# Replacing residues in a nanobody against a carrier domain-containing protein

The target, a carrier domain-containing protein from Pseudomonadota (possibly one domain of it): MDIPKELSSLLNEVLSLGGRASGFVAETPLLGSIPELDSMAVVTLITAMEERFGIVVDDDDIDGETFATFGSLAAFVQDKLGA

The starting binder, a nanobody: EVQLVESGGGVVQPGGSLRLSCAASGSLSSNADMYWYRQAAGIERELIATIFSSGRTIYVDSVKGRFTISRDNSENTMYLQMNSLRAEDTGLYYCAAIVWRRIIFDEYWGQGTLVTVSS

The predicted pose of the binder on its target:
């Protein structure tokens, strides 16, 4: 599974970005920079990530640094898969 | 009822410096993440700097090395030190805060302070 590619696809779908997430790199800011990524979108995205990647996300795992950049979110997913 | 108020904006020559402040008038959680945005006329508002509750900072490339975000240990005031200002830094500067409650968050925004870089 190509985590960055799958995550880009998921972001496009959940946030209706029209393909913009296909160009994201590790340093691309997310929360605070992507207006579509509001509090409700975060909840929806977490649910979608659990389904797409087969991971469990605990409430205590989440903070602003998790969603800071595309790279930090991809690293969070990779960490959950390796657990 | 958190209110954010920016101050410190003004007119400055290219190459000059300004220090912006963002004061919270209310109880702002120690786990708040805080942000500086800027908006030039006719352009979408752009995130330029972030400081997390941990103290970690992130900057966009256009300001990196010139701007420094910091926050008071009391956690009621955030600062943006802007050095080596350029004409393209002209704009309305907003502070914002995000306060997390588990997997949801509340957003708070200031009204903005104007920075004009003009010779």
């Amino acid at each position: 599974m190509d985590i960055p590619k799958e995550l880009s696809s998921l972001l496009n779908e959940v946030l209706s970005l029209g393909g913009r997430a296909s160009g994201f790199v590790a340093e691309t800011p997310l929360l605070g920079s992507i207006p579509e990524l509001d509090s409700m979108a975060v909840v929806t995205l977490i649910t979608a990530m659990e389904e797409r990647f087969g991971i469990v996300v605990d409430d205590d795992d989440i903070d602003g640094e998790t969603f800071a950049t595309f790279g930090s979110l991809a690293a969070f997913v990779q960490d959950k898969l390796g657990a | 009822e958190v209110q954010l108020v920016e101050s410190g904006g003004g007119v400055v020559q290219p190459g000059g410096s300004l220090r912006l402040s963002c004061a919270a008038s209310g109880s702002l959680s120690s786990n708040a993440d805080m942000y500086w945005y800027r908006q030039a006329a006719g352009i979408e508002r752009e995130l330029i700097a972030t400081i997390f509750s941990s103290g970690r900072t992130i900057y966009v490339d256009s300001v990196k090395g010139r701007f420094t975000i910091s926050r008071d240990n009391s956690e009621n005031t955030m600062y943006l030190q802007m050095n080596s200002l350029r004409a393209e830094d002209t704009g309305l500067y907003y502070c914002a805060a995000i306060v997390w409650r588990r997997i949801i968050f509340d957003e708070y925004w200031g009204q903005g302070t104007l920075v004009t870089v003009s010779s």

The target's site combines loop residues (Leu31, Gly32, Ser33, Asp38, Ile62, Asp63, Thr69) with helical ones (Ser39, Val42, Val43, Ile46, Asp59, Gly64, Glu65, Ala68), setting hydrophobic side chains among acidic ones. The binder's CDR3 loop covers most of the hydrophobic part, its CDR2 faces target Glu65, and its framework meets target Gly32 and Ser33.

Every structure and binding outcome here is computed, and none has been measured. Numbering runs sequentially along each chain, without an antibody scheme. Each round starts from the baseline, the best design so far.

## Round 1: serine 54 to alanine, isoleucine 104 to methionine

Q: In your opinion, do these replacements push the binder's affinity up or down?

A: Neither way, by prediction, so the baseline stays. Ala54 gives up serine's hydrogen bond to target Glu65, while either side chain at 104 only grazes target Ser39 and Val43. The hydrogen bond seems dispensable, unless methionine offsets its loss.

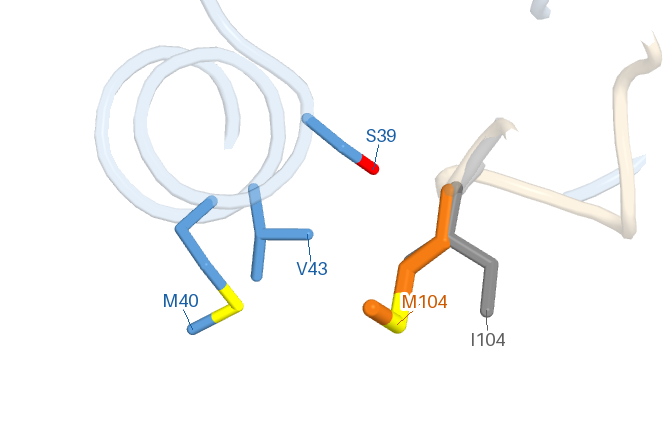
Isoleucine 104 to methionine near target Ser39, Met40 and Val43, with the old side chain gray, the new one orange and target residues blue. These views use one predicted model apiece and draw its polar contacts as dashes; the text follows the consensus of the predictions, so the two can differ.

## Round 2: phenylalanine 105 to tyrosine

Q: True or false: this replacement makes a weaker binder.

A: True, it is predicted to be weaker and is dropped. In CDR3, Phe105 rests against target Leu31, Asp38, Ser39 and Val42, and its backbone hydrogen-bonds to Ser39. Tyrosine bonds to that serine's backbone instead and loses Val42. Its added hydroxyl may fit poorly here.

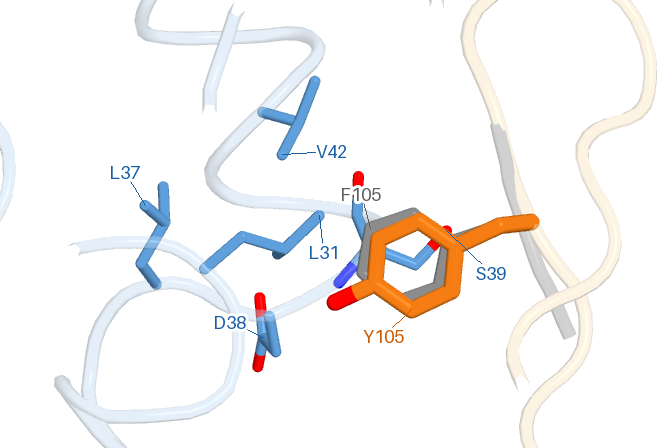
Phenylalanine 105 to tyrosine, with target Leu31, Asp38, Ser39 and Val42.

## Round 3: tyrosine 35 to tryptophan

Q: Would this replacement likely compromise the binder's hold?

A: Unlikely; the modelled hold is about the same, and the baseline stands. Tyr35 in CDR1 hardly reaches target Leu31 and Gly32. The larger tryptophan lies against both, but the extra contact brings no evident gain.

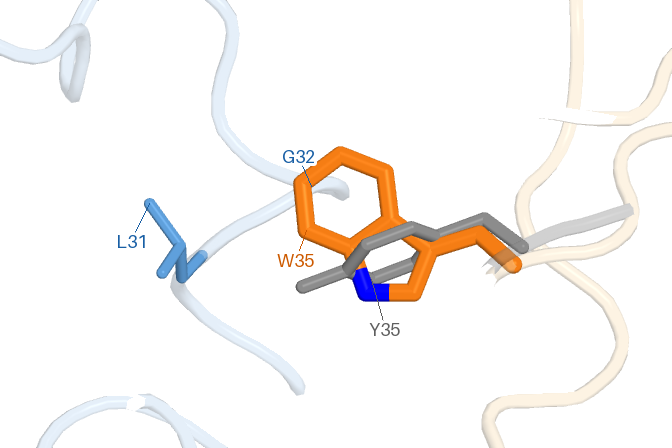
Tyrosine 35 to tryptophan, beside target Leu31 and Gly32.

## Round 4: arginine 56 to serine, phenylalanine 105 to tyrosine

Q: In what direction, if any, would this pair move binding?

A: Downward, the prediction says, so neither is kept. Position 56 trades its packing and salt bridge with target Glu65 for a hydrogen bond, and Tyr105 loses target Asp38 and Val42. Tyrosine is unfavorable alone, so serine need not be at fault.

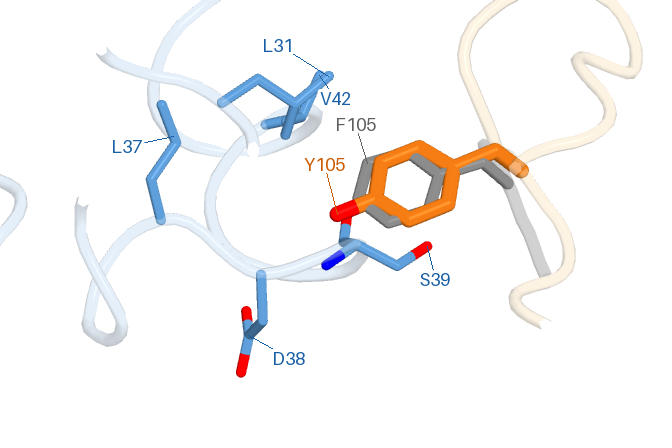
Phenylalanine 105 to tyrosine, near target Leu31, Asp38, Ser39 and Val42.

## Round 5: tryptophan 100 to glutamine

Q: Would you say this pushes affinity up or down?

A: Far down, as computed, and tryptophan stays. Trp100 in CDR3 spans target Leu31, Val42, Ile62, Asp63 and Gly64. With glutamine, the binder cannot be placed reliably on the target. A smaller, polar side chain probably cannot stand in for the broad indole ring.

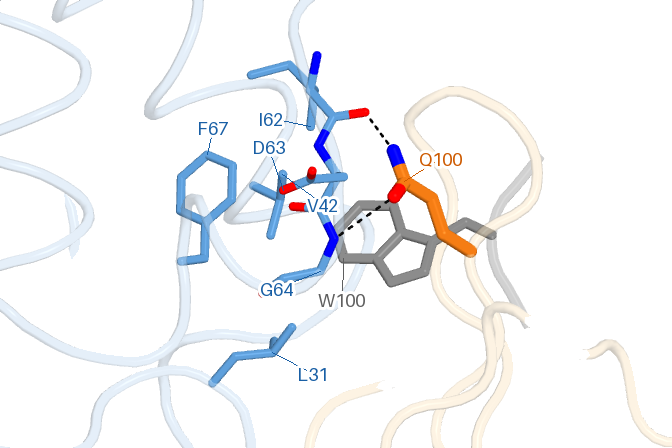
Tryptophan 100 to glutamine, with target Leu31, Val42, Ile62, Asp63 and Gly64.

## Round 6: isoleucine 58 to methionine, arginine 102 to glycine

Q: True or false: these replacements weaken binding.

A: False; predicted binding strengthens, and both enter the baseline. Met58 brushes target Ala68 and Thr69, as isoleucine does, and also Pro29. Gly102 gives up arginine's salt bridge to target Asp59. These contacts do not explain the gain. Glycine might let CDR3 bend more comfortably, but neither replacement can be credited alone.

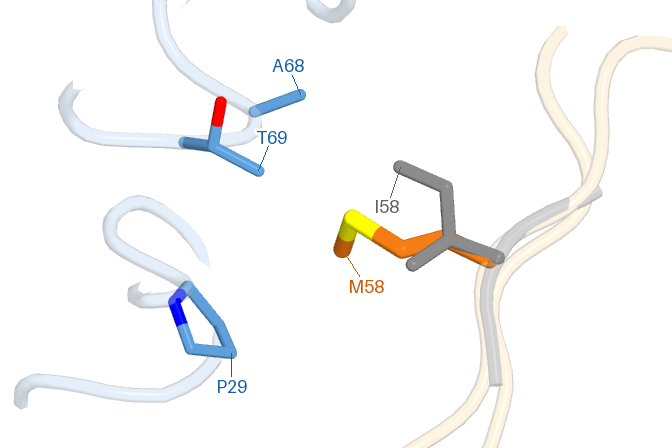
Isoleucine 58 to methionine, near target Pro29, Ala68 and Thr69.

## Round 7: arginine 56 to asparagine

Q: Is this likely to loosen the hold on the target?

A: No, the expected hold hardly changes, and the baseline keeps arginine. Asparagine still lies against target Glu65, with a hydrogen bond replacing the salt bridge. A neutral polar partner apparently serves this glutamate about as well as a positive one.

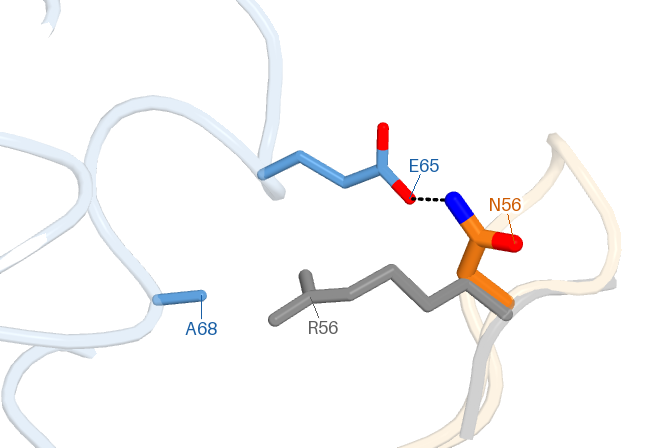
Arginine 56 to asparagine, beside target Glu65 and Ala68.

## Round 8: arginine 56 to asparagine, phenylalanine 105 to serine

Q: Which way, if any, would these replacements move binding?

A: Steeply downward in the model, and both are discarded. Asn56 again hydrogen-bonds to target Glu65. Ser105 merely skims target Ser39, losing phenylalanine's packing and backbone hydrogen bond. Since asparagine alone changes little, the missing ring is the likely cause.

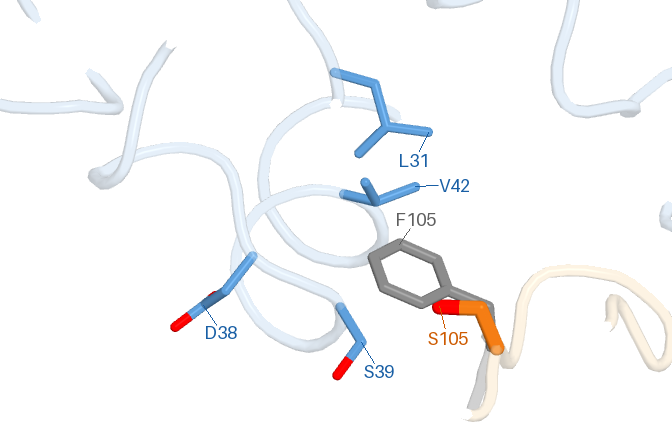
Phenylalanine 105 to serine, with target Leu31, Asp38, Ser39 and Val42.

## Round 9: isoleucine 98 to histidine

Q: What is your view: does affinity go up or down?

A: Up, by prediction, and His98 joins the baseline. Both side chains sit against target Leu31, so the benefit may be indirect. Binder Met58 now settles on target Thr69 and binder Ile103 on target Asp59, while binder Trp100 and Phe105 lose their packing with target Val42. Histidine may subtly reseat CDR3.

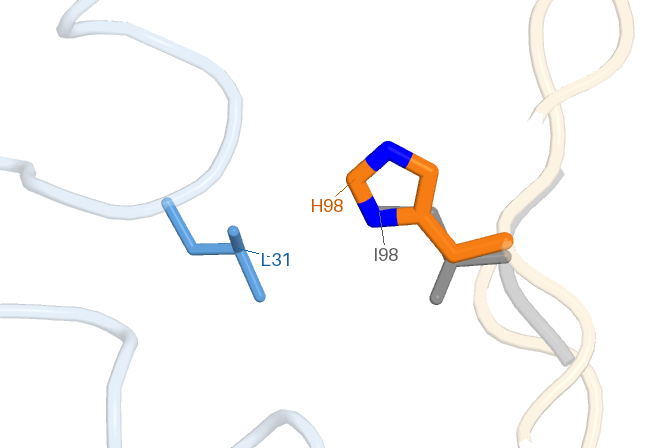
Isoleucine 98 to histidine, beside target Leu31.

## Round 10: arginine 56 to tyrosine, phenylalanine 105 to tyrosine

Q: True or false: this pair gives a weaker binder.

A: True, according to the prediction, and the baseline is unchanged. Tyr56 touches target Glu65 but cannot form a salt bridge. Tyr105 retains phenylalanine's contacts and adds a hydrogen bond to the backbone of target Ser39. Either could contribute; at 105, the new bond may not repay the cost of taking a hydroxyl out of water.

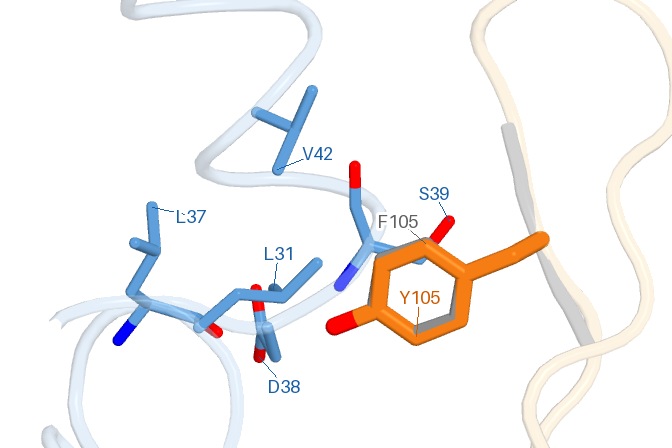
Phenylalanine 105 to tyrosine, among target Leu31, Asp38, Ser39 and Val42.

## Round 11: phenylalanine 105 to serine

Q: Would this replacement alone compromise the hold?

A: Yes, the modelled hold suffers greatly, so phenylalanine stays. Serine loses the packing against target Leu31, Asp38 and Ser39 and the backbone hydrogen bond, while binder Ile103 slips from target Asp59. This supports the reading of round 8: the ring seems to anchor CDR3.

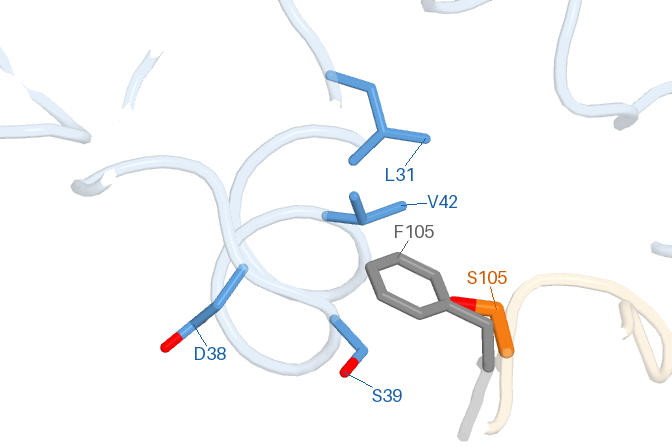
Phenylalanine 105 to serine, near target Leu31, Asp38, Ser39 and Val42.

## Round 12: methionine 58 to isoleucine, isoleucine 104 to serine

Q: In what direction, if any, would binding shift?

A: Downward, as computed, and neither is adopted. Ile58 leans on target Ala68 instead of Thr69, and binder Trp100 regains target Val42. Ser104, like isoleucine, scarcely meets target Ser39 and Val43. Losing Thr69 may matter, but so may serine's effect on the loop.

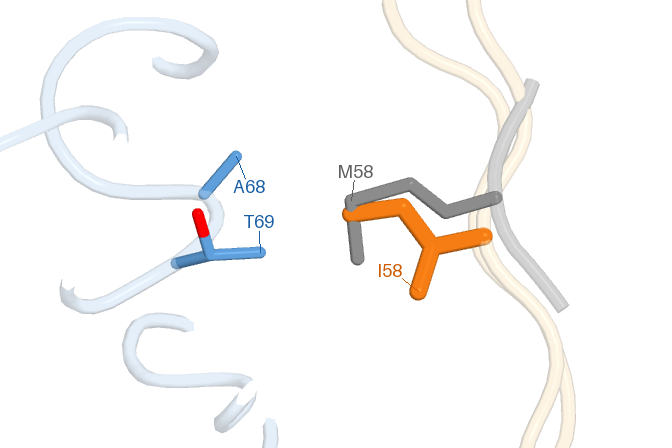
Methionine 58 to isoleucine, beside target Ala68 and Thr69.

## Round 13: phenylalanine 52 to asparagine, arginine 56 to glutamate

Q: Do you think these replacements raise or lower affinity?

A: They lower predicted affinity sharply and are dropped. Phe52 in CDR2 covers target Gly64, Glu65 and Ala68, whereas asparagine only grazes Glu65. Glu56 puts a negative charge beside that same glutamate. Among other shifts, binder Ser54 loses its hydrogen bond to it. Lost packing and repulsion plausibly both contribute.

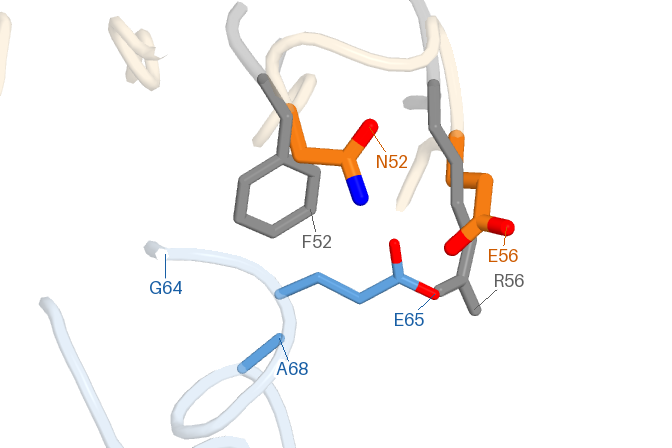
Phenylalanine 52 to asparagine and arginine 56 to glutamate, with target Gly64, Glu65 and Ala68.

## Round 14: methionine 58 to isoleucine, histidine 98 to tyrosine

Q: True or false: binding weakens with this pair.

A: True in the model, so Met58 and His98 remain. Tyr98 reaches target Gly32 as well as Leu31, but Ile58 loses close contact with target Thr69. The echo of round 12 suggests that methionine is useful, though neither round isolates it.

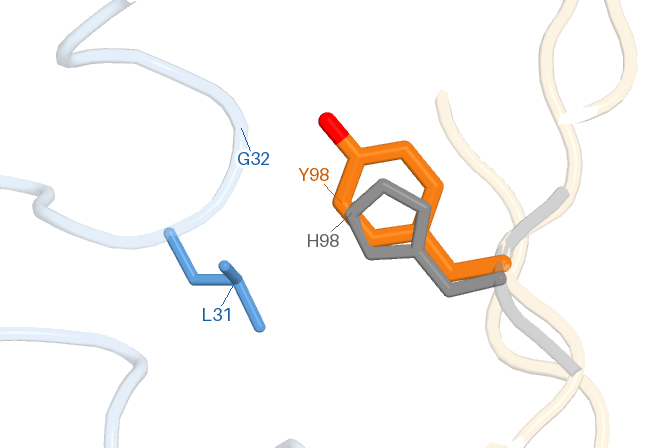
Histidine 98 to tyrosine, beside target Leu31 and Gly32.

## Round 15: aspartate 33 to tryptophan, phenylalanine 52 to isoleucine

Q: Would these replacements likely undermine the binder's grip?

A: Yes, the predicted grip is far weaker, and the baseline stands. Binder Trp33 adds packing against target Leu31, Gly64, Phe67 and Ala68, plus a hydrogen bond to the Gly64 backbone. Ile52, however, keeps only target Glu65, and binder Tyr37, Met58 and Trp100 lose packing with target Gly32, Thr69 and Ile62, respectively. The new bulk may displace its neighbors, or the ring at 52 may be missed.

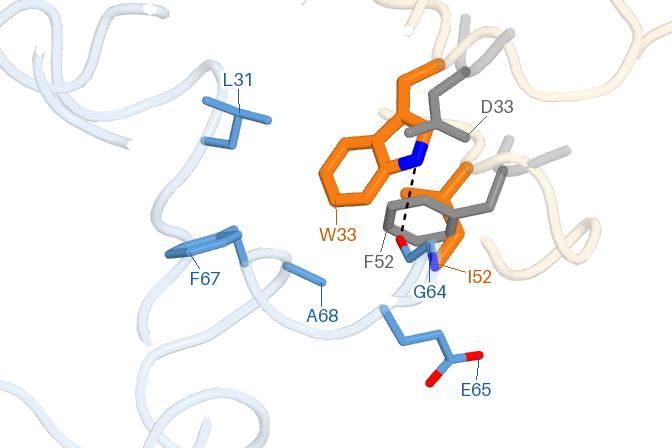
Aspartate 33 to tryptophan and phenylalanine 52 to isoleucine, with target Leu31, Gly64, Glu65, Phe67 and Ala68.

## Round 16: serine 54 to leucine, phenylalanine 105 to serine

Q: Where, if anywhere, would this pair move binding?

A: Far downward, by prediction, and neither is kept. No dependable arrangement of the complex emerges, so new contacts cannot be read. Leucine's side chain cannot hydrogen-bond to target Glu65, but its share is unclear because Ser105 is already very damaging alone.

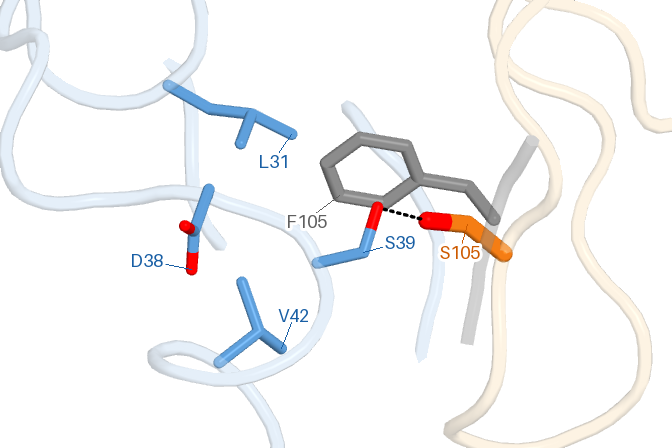
Phenylalanine 105 to serine, among target Leu31, Asp38, Ser39 and Val42.

## Round 17: arginine 56 to asparagine

Q: With His98 in the binder, would you expect this to push affinity up or down?

A: Neither direction, the model suggests, and arginine stays. Asparagine again packs against and hydrogen-bonds to target Glu65. Binder Met58 loses its packing with target Thr69 at no clear cost, which cautions against relying on that contact to explain rounds 12 and 14.

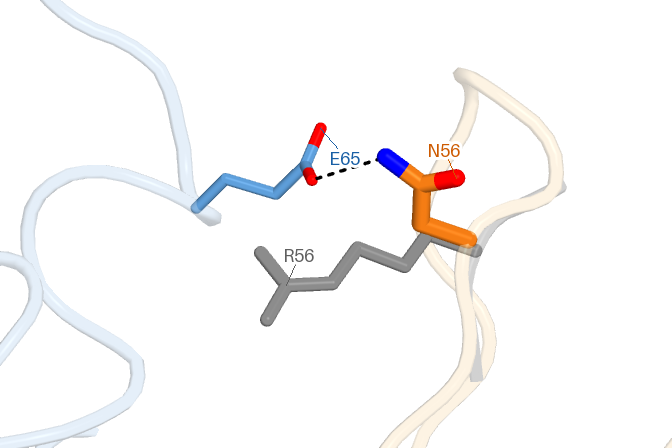
Arginine 56 to asparagine, beside target Glu65.

## Round 18: tyrosine 35 to tryptophan

Q: True or false: on the present baseline, this replacement weakens binding.

A: True; computed binding weakens, and tyrosine stays. Tryptophan again meets target Leu31 and Gly32, but now binder Ile103 loses target Asp59 while binder Trp100 regains target Val42. The same replacement is neutral in round 3, so the intervening changes may leave less room for bulk.

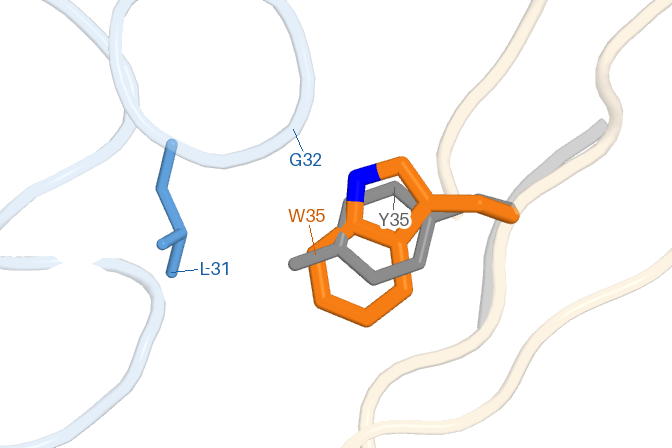
Tyrosine 35 to tryptophan, near target Leu31 and Gly32.

## Round 19: tryptophan 100 to tyrosine

Q: Would this replacement likely compromise the hold?

A: Yes, the expected hold loosens, so tryptophan is retained. Tyrosine only brushes target Leu31 and Gly64 and loses Ile62 and Asp63. Binder Leu47, Met58 and Ile103 also lose packing with target Gly32, Thr69 and Ile46, respectively. The penalty is milder than glutamine's on an earlier baseline, suggesting that a smaller ring partly substitutes for the indole.

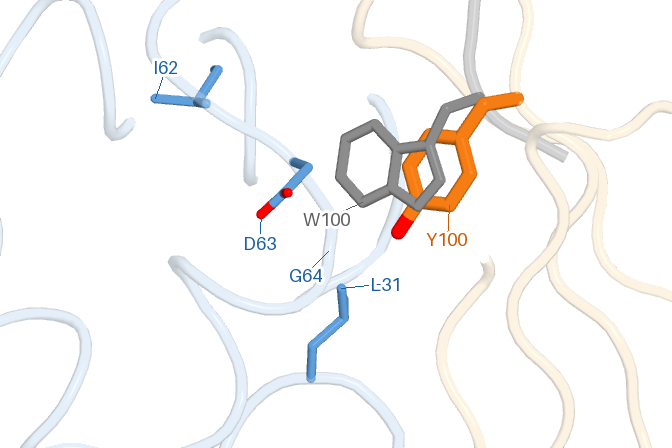
Tryptophan 100 to tyrosine, with target Leu31, Ile62, Asp63 and Gly64.

## The resulting design

The best design overall is the baseline from round 9: EVQLVESGGGVVQPGGSLRLSCAASGSLSSNADMYWYRQAAGIERELIATIFSSGRTMYVDSVKGRFTISRDNSENTMYLQMNSLRAEDTGLYYCAAHVWRGIIFDEYWGQGTLVTVSS

It carries isoleucine 58 to methionine, isoleucine 98 to histidine and arginine 102 to glycine. It is predicted to bind far better than the starting design, and its interface is modelled with confidence.

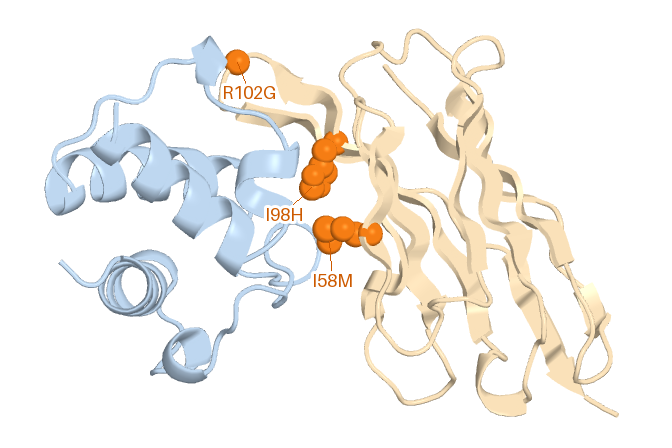
The whole final complex, with the target pale blue, the binder pale orange and side chains that differ from the start as orange spheres.

## What this target wants from a binder

The predictions favor large aromatic side chains in CDR3: tryptophan at 100, across target Leu31 and Ile62 to Gly64, and phenylalanine at 105, against target Leu31, Asp38 and Ser39. Binder Phe52 probably matters too, although it is only replaced in pairs. Binder Tyr37 and Leu47 meet the loop around target Gly32, and binder Ile103 covers target Val43, Ile46, Asp59 and Ile62, but alternatives there are untested.

Around this core, the predictions favor histidine at 98, and methionine at 58 together with glycine at 102. Opposite target Glu65, binder position 56 accepts arginine or asparagine, so a salt bridge appears optional.

They disfavor smaller or more polar side chains at 100 and 105, even tyrosine, and tryptophan at 35 in the improved design. A negative charge at 56 and bulk at 33 are also suspect, on evidence from pairs alone. Added contacts do not reliably improve predicted binding, so check what each replacement does to the rest of the interface.